Side-chain swaps in a nanobody against a Caldalkalibacillus TrmB-domain protein

The target is a transcription regulator TrmB N-terminal domain-containing protein from Caldalkalibacillus: MPCTQPESFLSSTEIRFYLQALLDQPLTETELSKQVQHPLFKVRSTVRELARLGYVQQEEHVSLTEKGLTYLRGAQETQDT

The starting binder is a nanobody of 116 residues: QVQLQESGGGLVQAGGSLRLSCAASGNTSGINNMGWYRQAPGKEREFVAGIRLDSTTYADSVKGRFTISRDNAKNTVYLQMNSLKPEDTAVYYCAAIDRGLLRLYWGQGTQVTVSS

Structure prediction before any mutation:
């Protein structure tokens, strides 16, 4: 059954965790693996999914997109209200 | 609101050098990192170099040839580009992240063309 919204195996908490790790600078997947303390295979699959959702640009360095930052703002605004 | 203004682009022969500048103005108190990206025709925008405090990061393709630096008093970031190659031809964009507001700001871009 197709979904009209993107579905992801990532929880909102895990999405925020990864996107926040990228706020300070773009990181290679190896650097991100060390930052989030996850095995590289998990980081690679997570980054692929974040890129599919449009939250990061996946290349040599993984970097946040405007959509990724908008996602973080949405979560932050919900907490602040 | 933050405005970013790039300058210093142009036409240069292979092996030459250019220095790009990106001046940030407006409410810059929350800007924690700045960097340079580039987009060649028909390609996606790619990361070139970034600076946060005194920590710098470079794409492998530019390491040893490009240097990013920052003048915090002027809220200006520089990209010194040496040993330029035709493959460096692109529009170069400055970017900045305000960590508090969770906003990404882009400049309008400056064209760099490296002729063989």
């Amino acid at each position: 059954m197709p979904c009209t919204q993107p579905e992801s195996f990532l929880s909102s908490t895990e999405i925020r965790f990864y996107l926040q790790a990228l706020l300070d600078q773009p990181l290679t997947e190896t650097e991100l693996s060390k930052q989030v303390q996850h095995p590289l295979f998990k980081v690679r699959s997570t980054v692929r999914e974040l890129a599919r959702l449009g939250y990061v640009q996946q290349e040599e360095h993984v970097s946040l997109t405007e959509k990724g930052l908008t996602y973080l703002r949405g979560a932050q605004e919900t907490q602040d209200t | 609101q933050v405005q970013l203004q790039e300058s210093g682009g142009g036409l240069v022969q292979a092996g030459g050098s250019l220095r790009l500048s990106c001046a940030a103005s407006g409410n810059t108190s929350g800007i924690n990192n700045m960097g340079w990206y580039r987009q060649a025709p028909g390609k996606e925008r790619e990361f070139v170099a970034g600076i946060r405090l005194d920590s710098t990061t470079y794409a492998d393709s530019v390491k040893g040839r490009f240097t990013i630096s920052r003048d915090n008093a002027k809220n200006t970031v520089y990209l010194q580009m040496n040993s330029l190659k035709p493959e460096d031809t692109a529009v170069y964009y400055c970017a900045a992240i305000d960590r508090g507001l969770l906003r990404l700001y882009w400049g309008q871009g400056t064209q760099v063309t490296v002729s063989s």

Numbering runs sequentially along each chain, without an antibody scheme. All structures and binding effects here are computed predictions, not measurements.

The site has three parts. The target stretch from Leu23 to Pro26 meets binder Asn33, Arg52 and Arg99, from the loops CDR1, CDR2 and CDR3 respectively. Target Gln57 to His61 faces the binder's framework and CDR2. A helical target surface bearing Leu69, Leu72 and Arg73 receives binder Leu102, in CDR3. Each swap is made in the working design, meaning the best binder so far.

We begin with p.Ala59Leu in CDR2, where alanine only grazes target Glu60 and His61. Scoring places the swap above the starting design, and it is kept. Leucine rests against Glu60, probably reaching nonpolar side-chain carbons that a methyl group cannot cover.

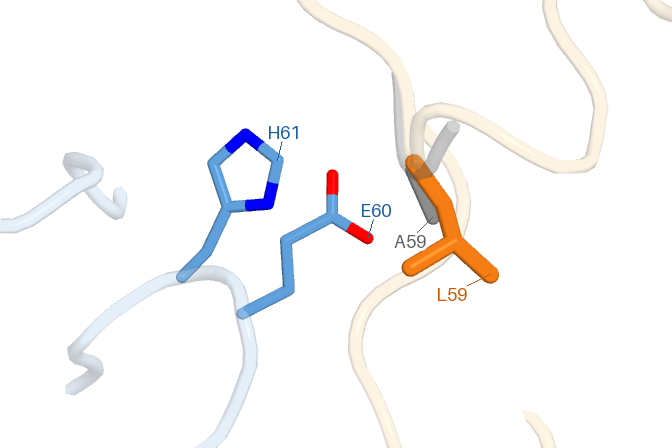
The p.Ala59Leu swap beside target Glu60 and His61, with the old side chain gray, the new one orange and target residues blue. Each close-up shows one of several predicted models, with close polar atoms joined by dashes; a bond that most other predictions lack is treated as absent in the text.

The swap p.Leu59Ser replaces that leucine, which lies against target Glu60. What it produces is weaker predicted binding, so leucine stays. Serine scarcely reaches target Glu60 and His61 and seems too short, although binder Leu102 gains contact with target Gln76.

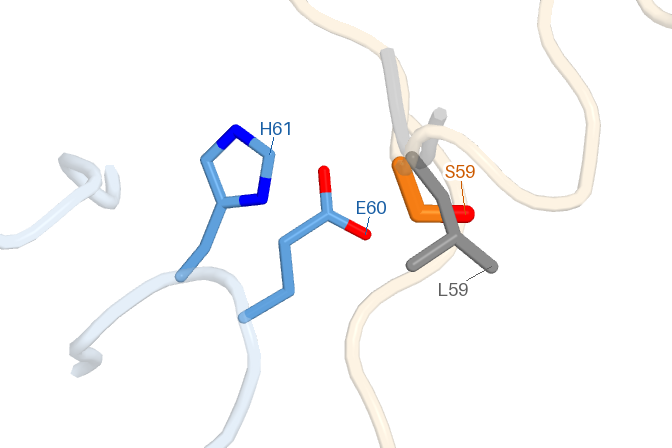
The p.Leu59Ser swap beside target Glu60 and His61.

With p.Leu59Phe, a ring replaces the same leucine at target Glu60. The outcome is a greatly destabilized model complex, and the swap is dropped. Phenylalanine still contacts Glu60, while binder Glu46 comes near the like-charged target Glu59. Since smaller and larger residues both trail leucine, fit appears to matter more than bulk.

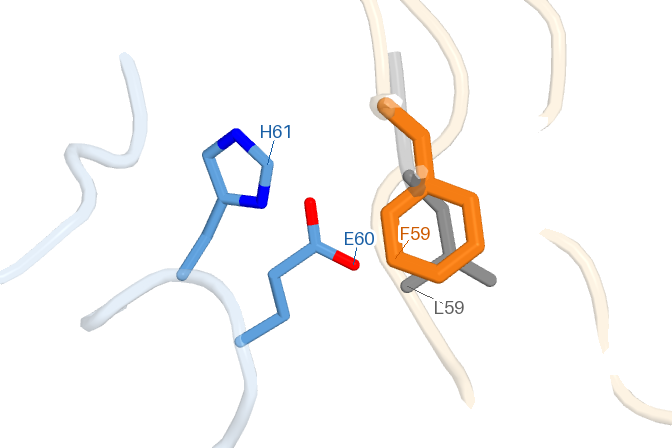
The p.Leu59Phe swap beside target Glu60 and His61.

The design p.Ser55Arg/p.Leu59Ala alters a CDR2 serine that brushes target Gln25, along with the leucine at target Glu60. Scoring puts it far below the working design. Arginine makes little contact with Gln25, and alanine surrenders the packing against Glu60. That loss probably contributes, but the arginine's share is unknown.

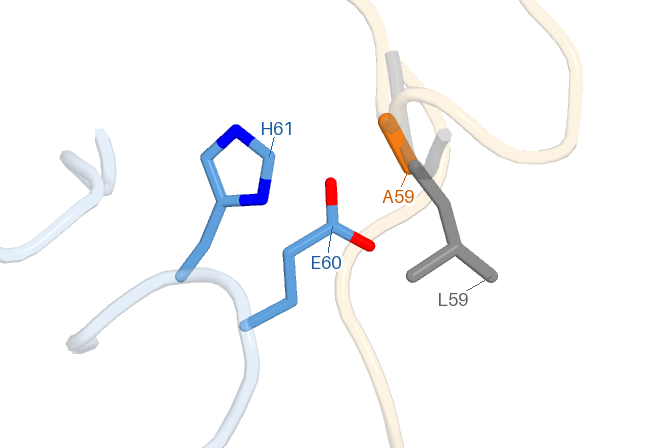
The p.Leu59Ala swap beside target Glu60 and His61.

In p.Asn32Glu/p.Ile97Asp, the outgoing CDR1 asparagine hydrogen-bonds to target Asp24, and the CDR3 isoleucine lightly touches target Leu23 and Leu64. The pair produces much weaker predicted binding and is discarded. The binder cannot be placed reliably, so its new contacts are unknown. An acid beside Asp24 and a charge among leucines are both plausible liabilities.

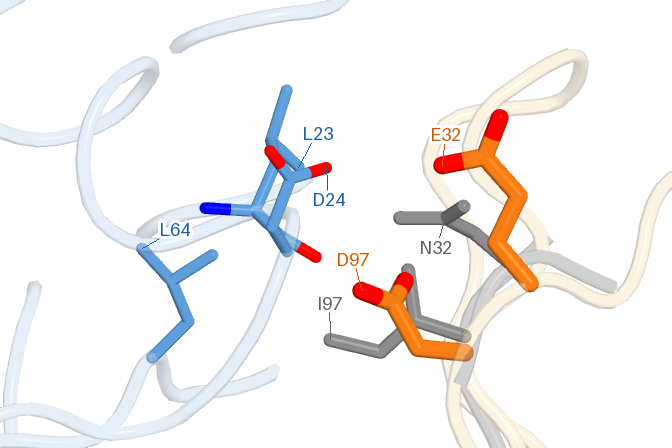
The p.Asn32Glu/p.Ile97Asp variant laid onto the earlier pose, with target Leu23, Asp24 and Leu64.

Next, p.Thr57Asn/p.Gly100Val changes a CDR2 threonine that now only skims target Gln25 and His61, and a CDR3 glycine without lasting target contact. The outcome is a stabilized model complex, and both swaps join the working design. Asn57 hydrogen-bonds to the backbone of target Pro26, while Val100 finds no steady partner. The bond is an appealing explanation, but valine could also affect loop shape.

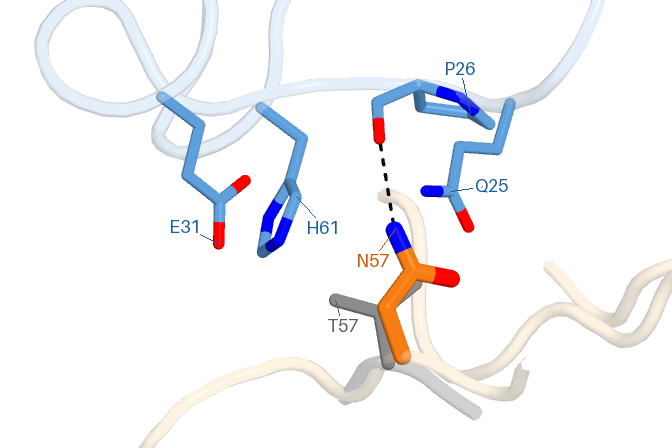
The p.Thr57Asn swap with target Gln25, Pro26, Glu31 and His61.

The swap p.Leu101Glu replaces a CDR3 leucine in marginal contact with target Arg73. Scoring places it about level with the working design, which is retained. Glutamate is just as peripheral and forms no salt bridge, suggesting that a loosely placed opposite charge offers little.

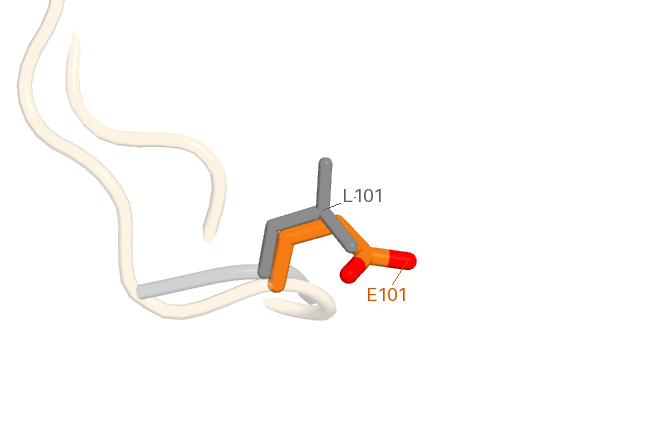
The p.Leu101Glu swap, with no target residue near enough to draw.

In p.Ser55Asp/p.Tyr58Lys, the old CDR2 residues graze target Gln25 and His61 respectively. What results is far weaker predicted binding, and neither swap is kept. Neither new residue holds a target contact. Binder Asn57 also loses its bond to target Pro26, and binder Leu59 and Asp60 lose their packing and backbone bond to target Glu60. Lightly contacting positions may therefore help place their neighbors.

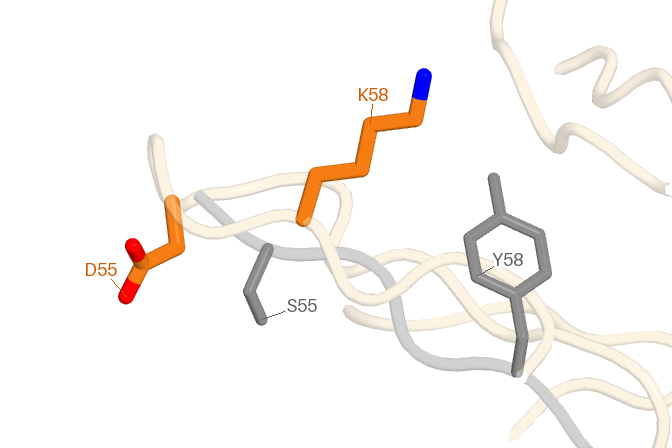
The p.Ser55Asp/p.Tyr58Lys swaps, with the old binder laid onto the new pose and no target residue near enough to draw.

The design p.Ile97Thr/p.Arg103Asn changes an isoleucine at the fringe of target Leu23, Leu64 and Leu69, and an arginine near the like-charged target Arg73. It strongly destabilizes the predicted complex and is set aside. Thr97 meets Leu23 and Asn103 hydrogen-bonds to Arg73, which hardly explains the decline. Binder Leu102 does lose target Leu69, perhaps reflecting a shifted CDR3.

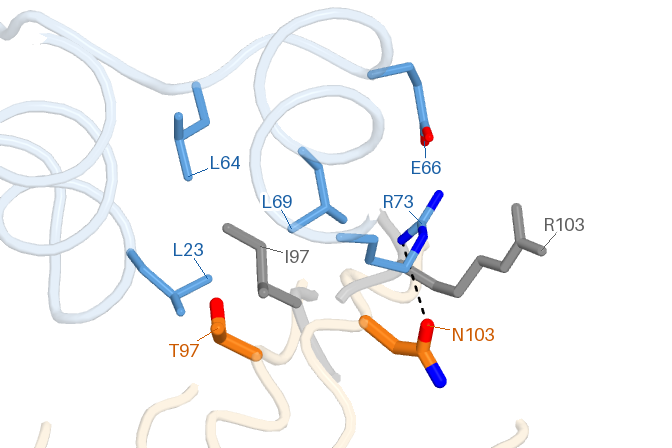
The p.Ile97Thr/p.Arg103Asn swaps with target Leu23, Leu64, Glu66, Leu69 and Arg73.

Now take p.Leu102Arg. This leucine nestles among target Leu23, Leu69, Leu72 and Arg73, with a backbone hydrogen bond to Arg73. Scoring places the swap far below the working design. No dependable arrangement of the complex emerges, but a charged side chain presumably suits this largely nonpolar patch poorly.

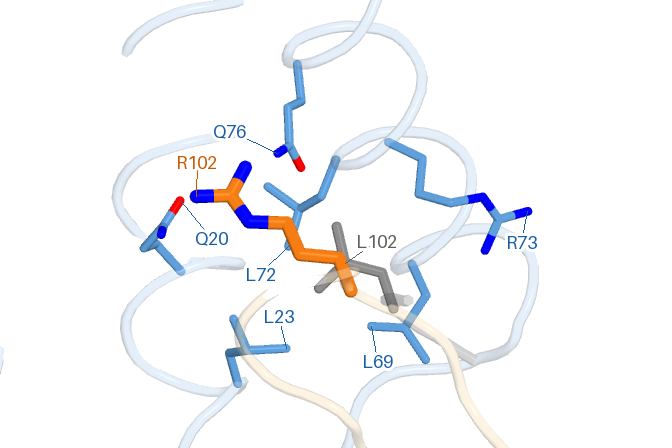
The p.Leu102Arg swap with target Gln20, Leu23, Leu69, Leu72, Arg73 and Gln76.

In CDR1, p.Asn33Arg removes an asparagine that hydrogen-bonds to the backbone of target Leu23. It produces weaker predicted binding and is not kept. Arginine lies along target Asp24, Gln25 and Pro26, and binder Ser55 gains a hydrogen bond to Gln25. Without a salt bridge to Asp24, these contacts may not repay the cost of partly burying a charge.

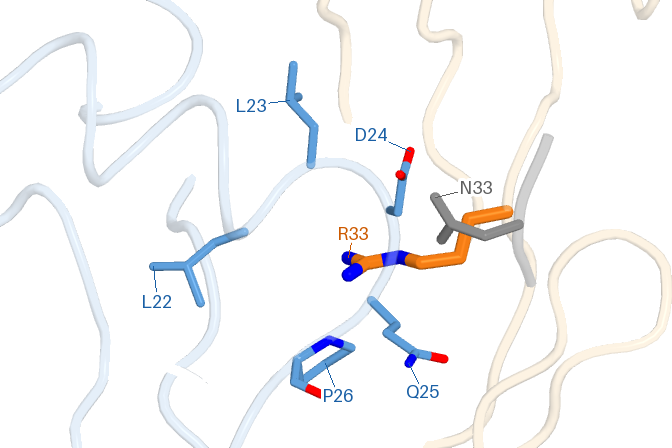
The p.Asn33Arg swap with target Leu22 through Pro26.

The pair p.Asn57Ser/p.Leu59Ser shortens the residues holding the target's Pro26 backbone and Glu60. The outcome is a much less stable model complex, so the working design stands. Ser57 bonds to target His61 instead, and Ser59 hardly reaches Glu60. Binder Glu46 nears target Glu59, and binder Leu102 loses target Leu69. Ser59, already unfavorable alone, probably explains part of the decline.

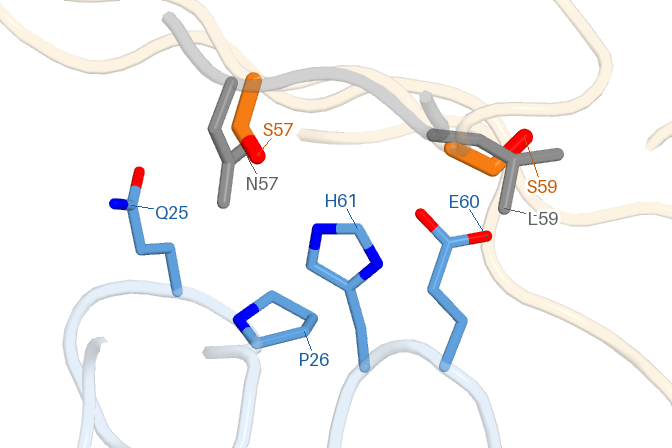
The p.Asn57Ser/p.Leu59Ser swaps with target Gln25, Pro26, Glu60 and His61.

With p.Asn32Asp/p.Leu102Val, the changes fall on an asparagine now just brushing target Asp24 and the leucine in the target's nonpolar patch. Scoring sets this design below the working design. Asp32 has no lasting contact. Valine keeps target Leu72 and the backbone bond to Arg73 but misses Leu23 and Leu69. Its shorter reach may be responsible, as may the added acid. New contacts from binder Tyr58 to target His61 and binder Ile97 to target Leu23 apparently do not compensate.

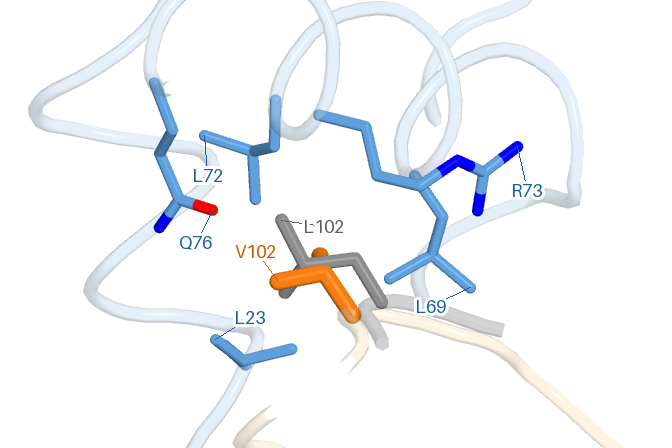
The p.Leu102Val swap with target Leu23, Leu69, Leu72, Arg73 and Gln76.

In p.Tyr58Phe/p.Arg99Leu, the tyrosine skims target His61, while the arginine leans on target Leu23 and forms a salt bridge with Asp24. The pair yields weaker predicted binding and is dropped. Phe58 still skims His61 and Leu99 retains Leu23, but the salt bridge disappears, as does binder Leu102's contact with target Leu69. The lost charge pair is a likely cause, though it is not isolated.

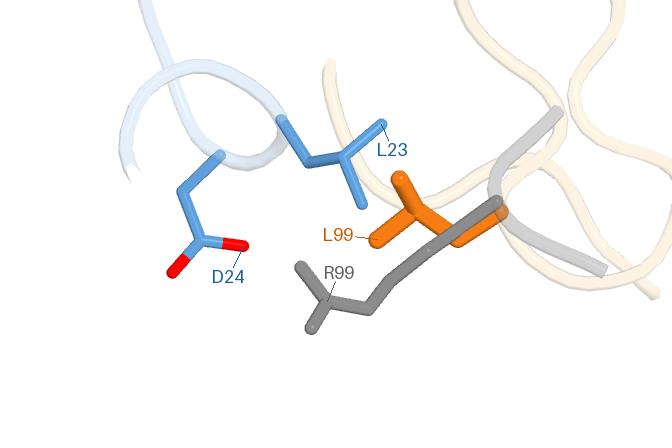
The p.Arg99Leu swap with target Leu23 and Asp24.

The swap p.Asn33Phe returns to the asparagine bonded to the target's Leu23 backbone. It stabilizes the predicted complex and is carried forward. The ring covers target Asp24, Gln25 and Pro26. Binder Tyr37 gains packing and a hydrogen bond with target Ser63, although binder Leu102 loses target Leu69. Arginine at position 33 reaches the same residues, so this surface seems to prefer an uncharged ring.

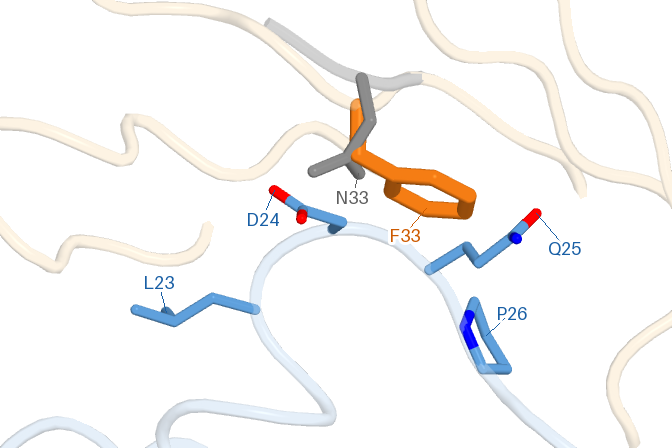
The p.Asn33Phe swap with target Leu23 through Pro26.

In CDR2, p.Arg52His/p.Leu53Ser replaces an arginine resting on target Asp24 and a leucine with no consistent target partner. Scoring places the pair above the working design, and both swaps are adopted. His52 contacts target Gln25 as well as Asp24, while Ser53 remains unengaged. The compact ring may fit this loop better, though serine could contribute indirectly.

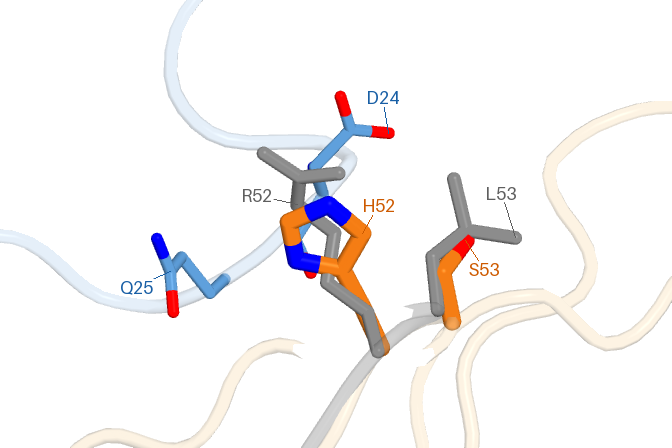
The p.Arg52His/p.Leu53Ser swaps with target Asp24 and Gln25.

The design p.His52Lys/p.Arg99Asn changes that histidine at target Asp24 and Gln25, and the arginine salt-bridged to Asp24. What it produces is weaker predicted binding, so it is not kept. Lysine preserves the histidine's contacts, but Asn99 loses both the bridge and the packing against target Leu23. This again suggests a role for Arg99, without isolating it.

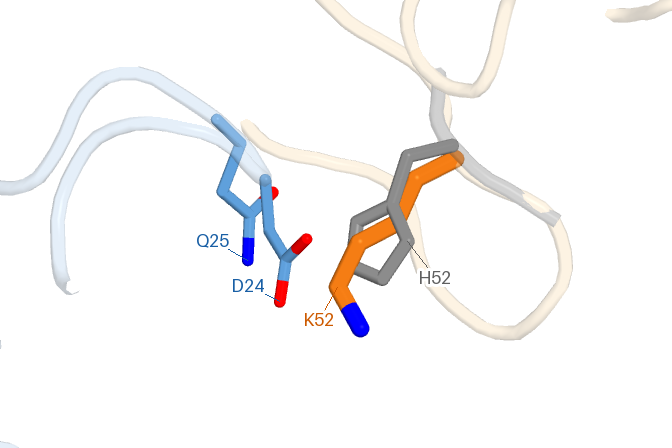
The p.His52Lys swap with target Asp24 and Gln25.

The best design overall carries p.Asn33Phe/p.Arg52His/p.Leu53Ser/p.Thr57Asn/p.Ala59Leu/p.Gly100Val and is predicted to bind far better than the start: QVQLQESGGGLVQAGGSLRLSCAASGNTSGINFMGWYRQAPGKEREFVAGIHSDSTNYLDSVKGRFTISRDNAKNTVYLQMNSLKPEDTAVYYCAAIDRVLLRLYWGQGTQVTVSS

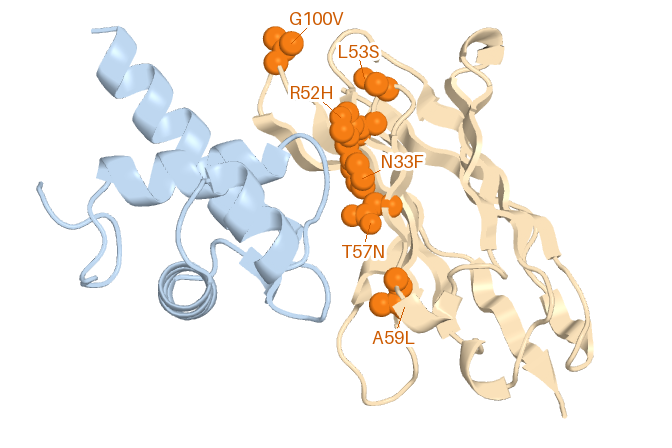
The final complex, with the target pale blue, the binder pale orange and side chains that differ from the start as orange spheres.

Along the target's Leu23 to Pro26 stretch, the predictions favor an aromatic ring at binder position 33. On the evidence of paired swaps, they also favor histidine at 52, an asparagine at 57 bonding to the target backbone, and an arginine at 99 pairing with target Asp24. Elsewhere they favor leucine at 59 against target Glu60, and leucine at 102 among target Leu23, Leu72, Arg73 and Leu69, which it touches again in the final model. Binder Tyr37, Arg45, Phe47 and Asp60 supply framework contacts that remain untested by swaps.

The predictions disfavor small or aromatic residues at binder position 59, and arginine at 33 or 102. Paired swaps add caution about acids at 32, polar residues at 97 and charges at 55 and 58. Overall, they favor well-fitted nonpolar side chains and a few precisely placed polar bonds over added charge.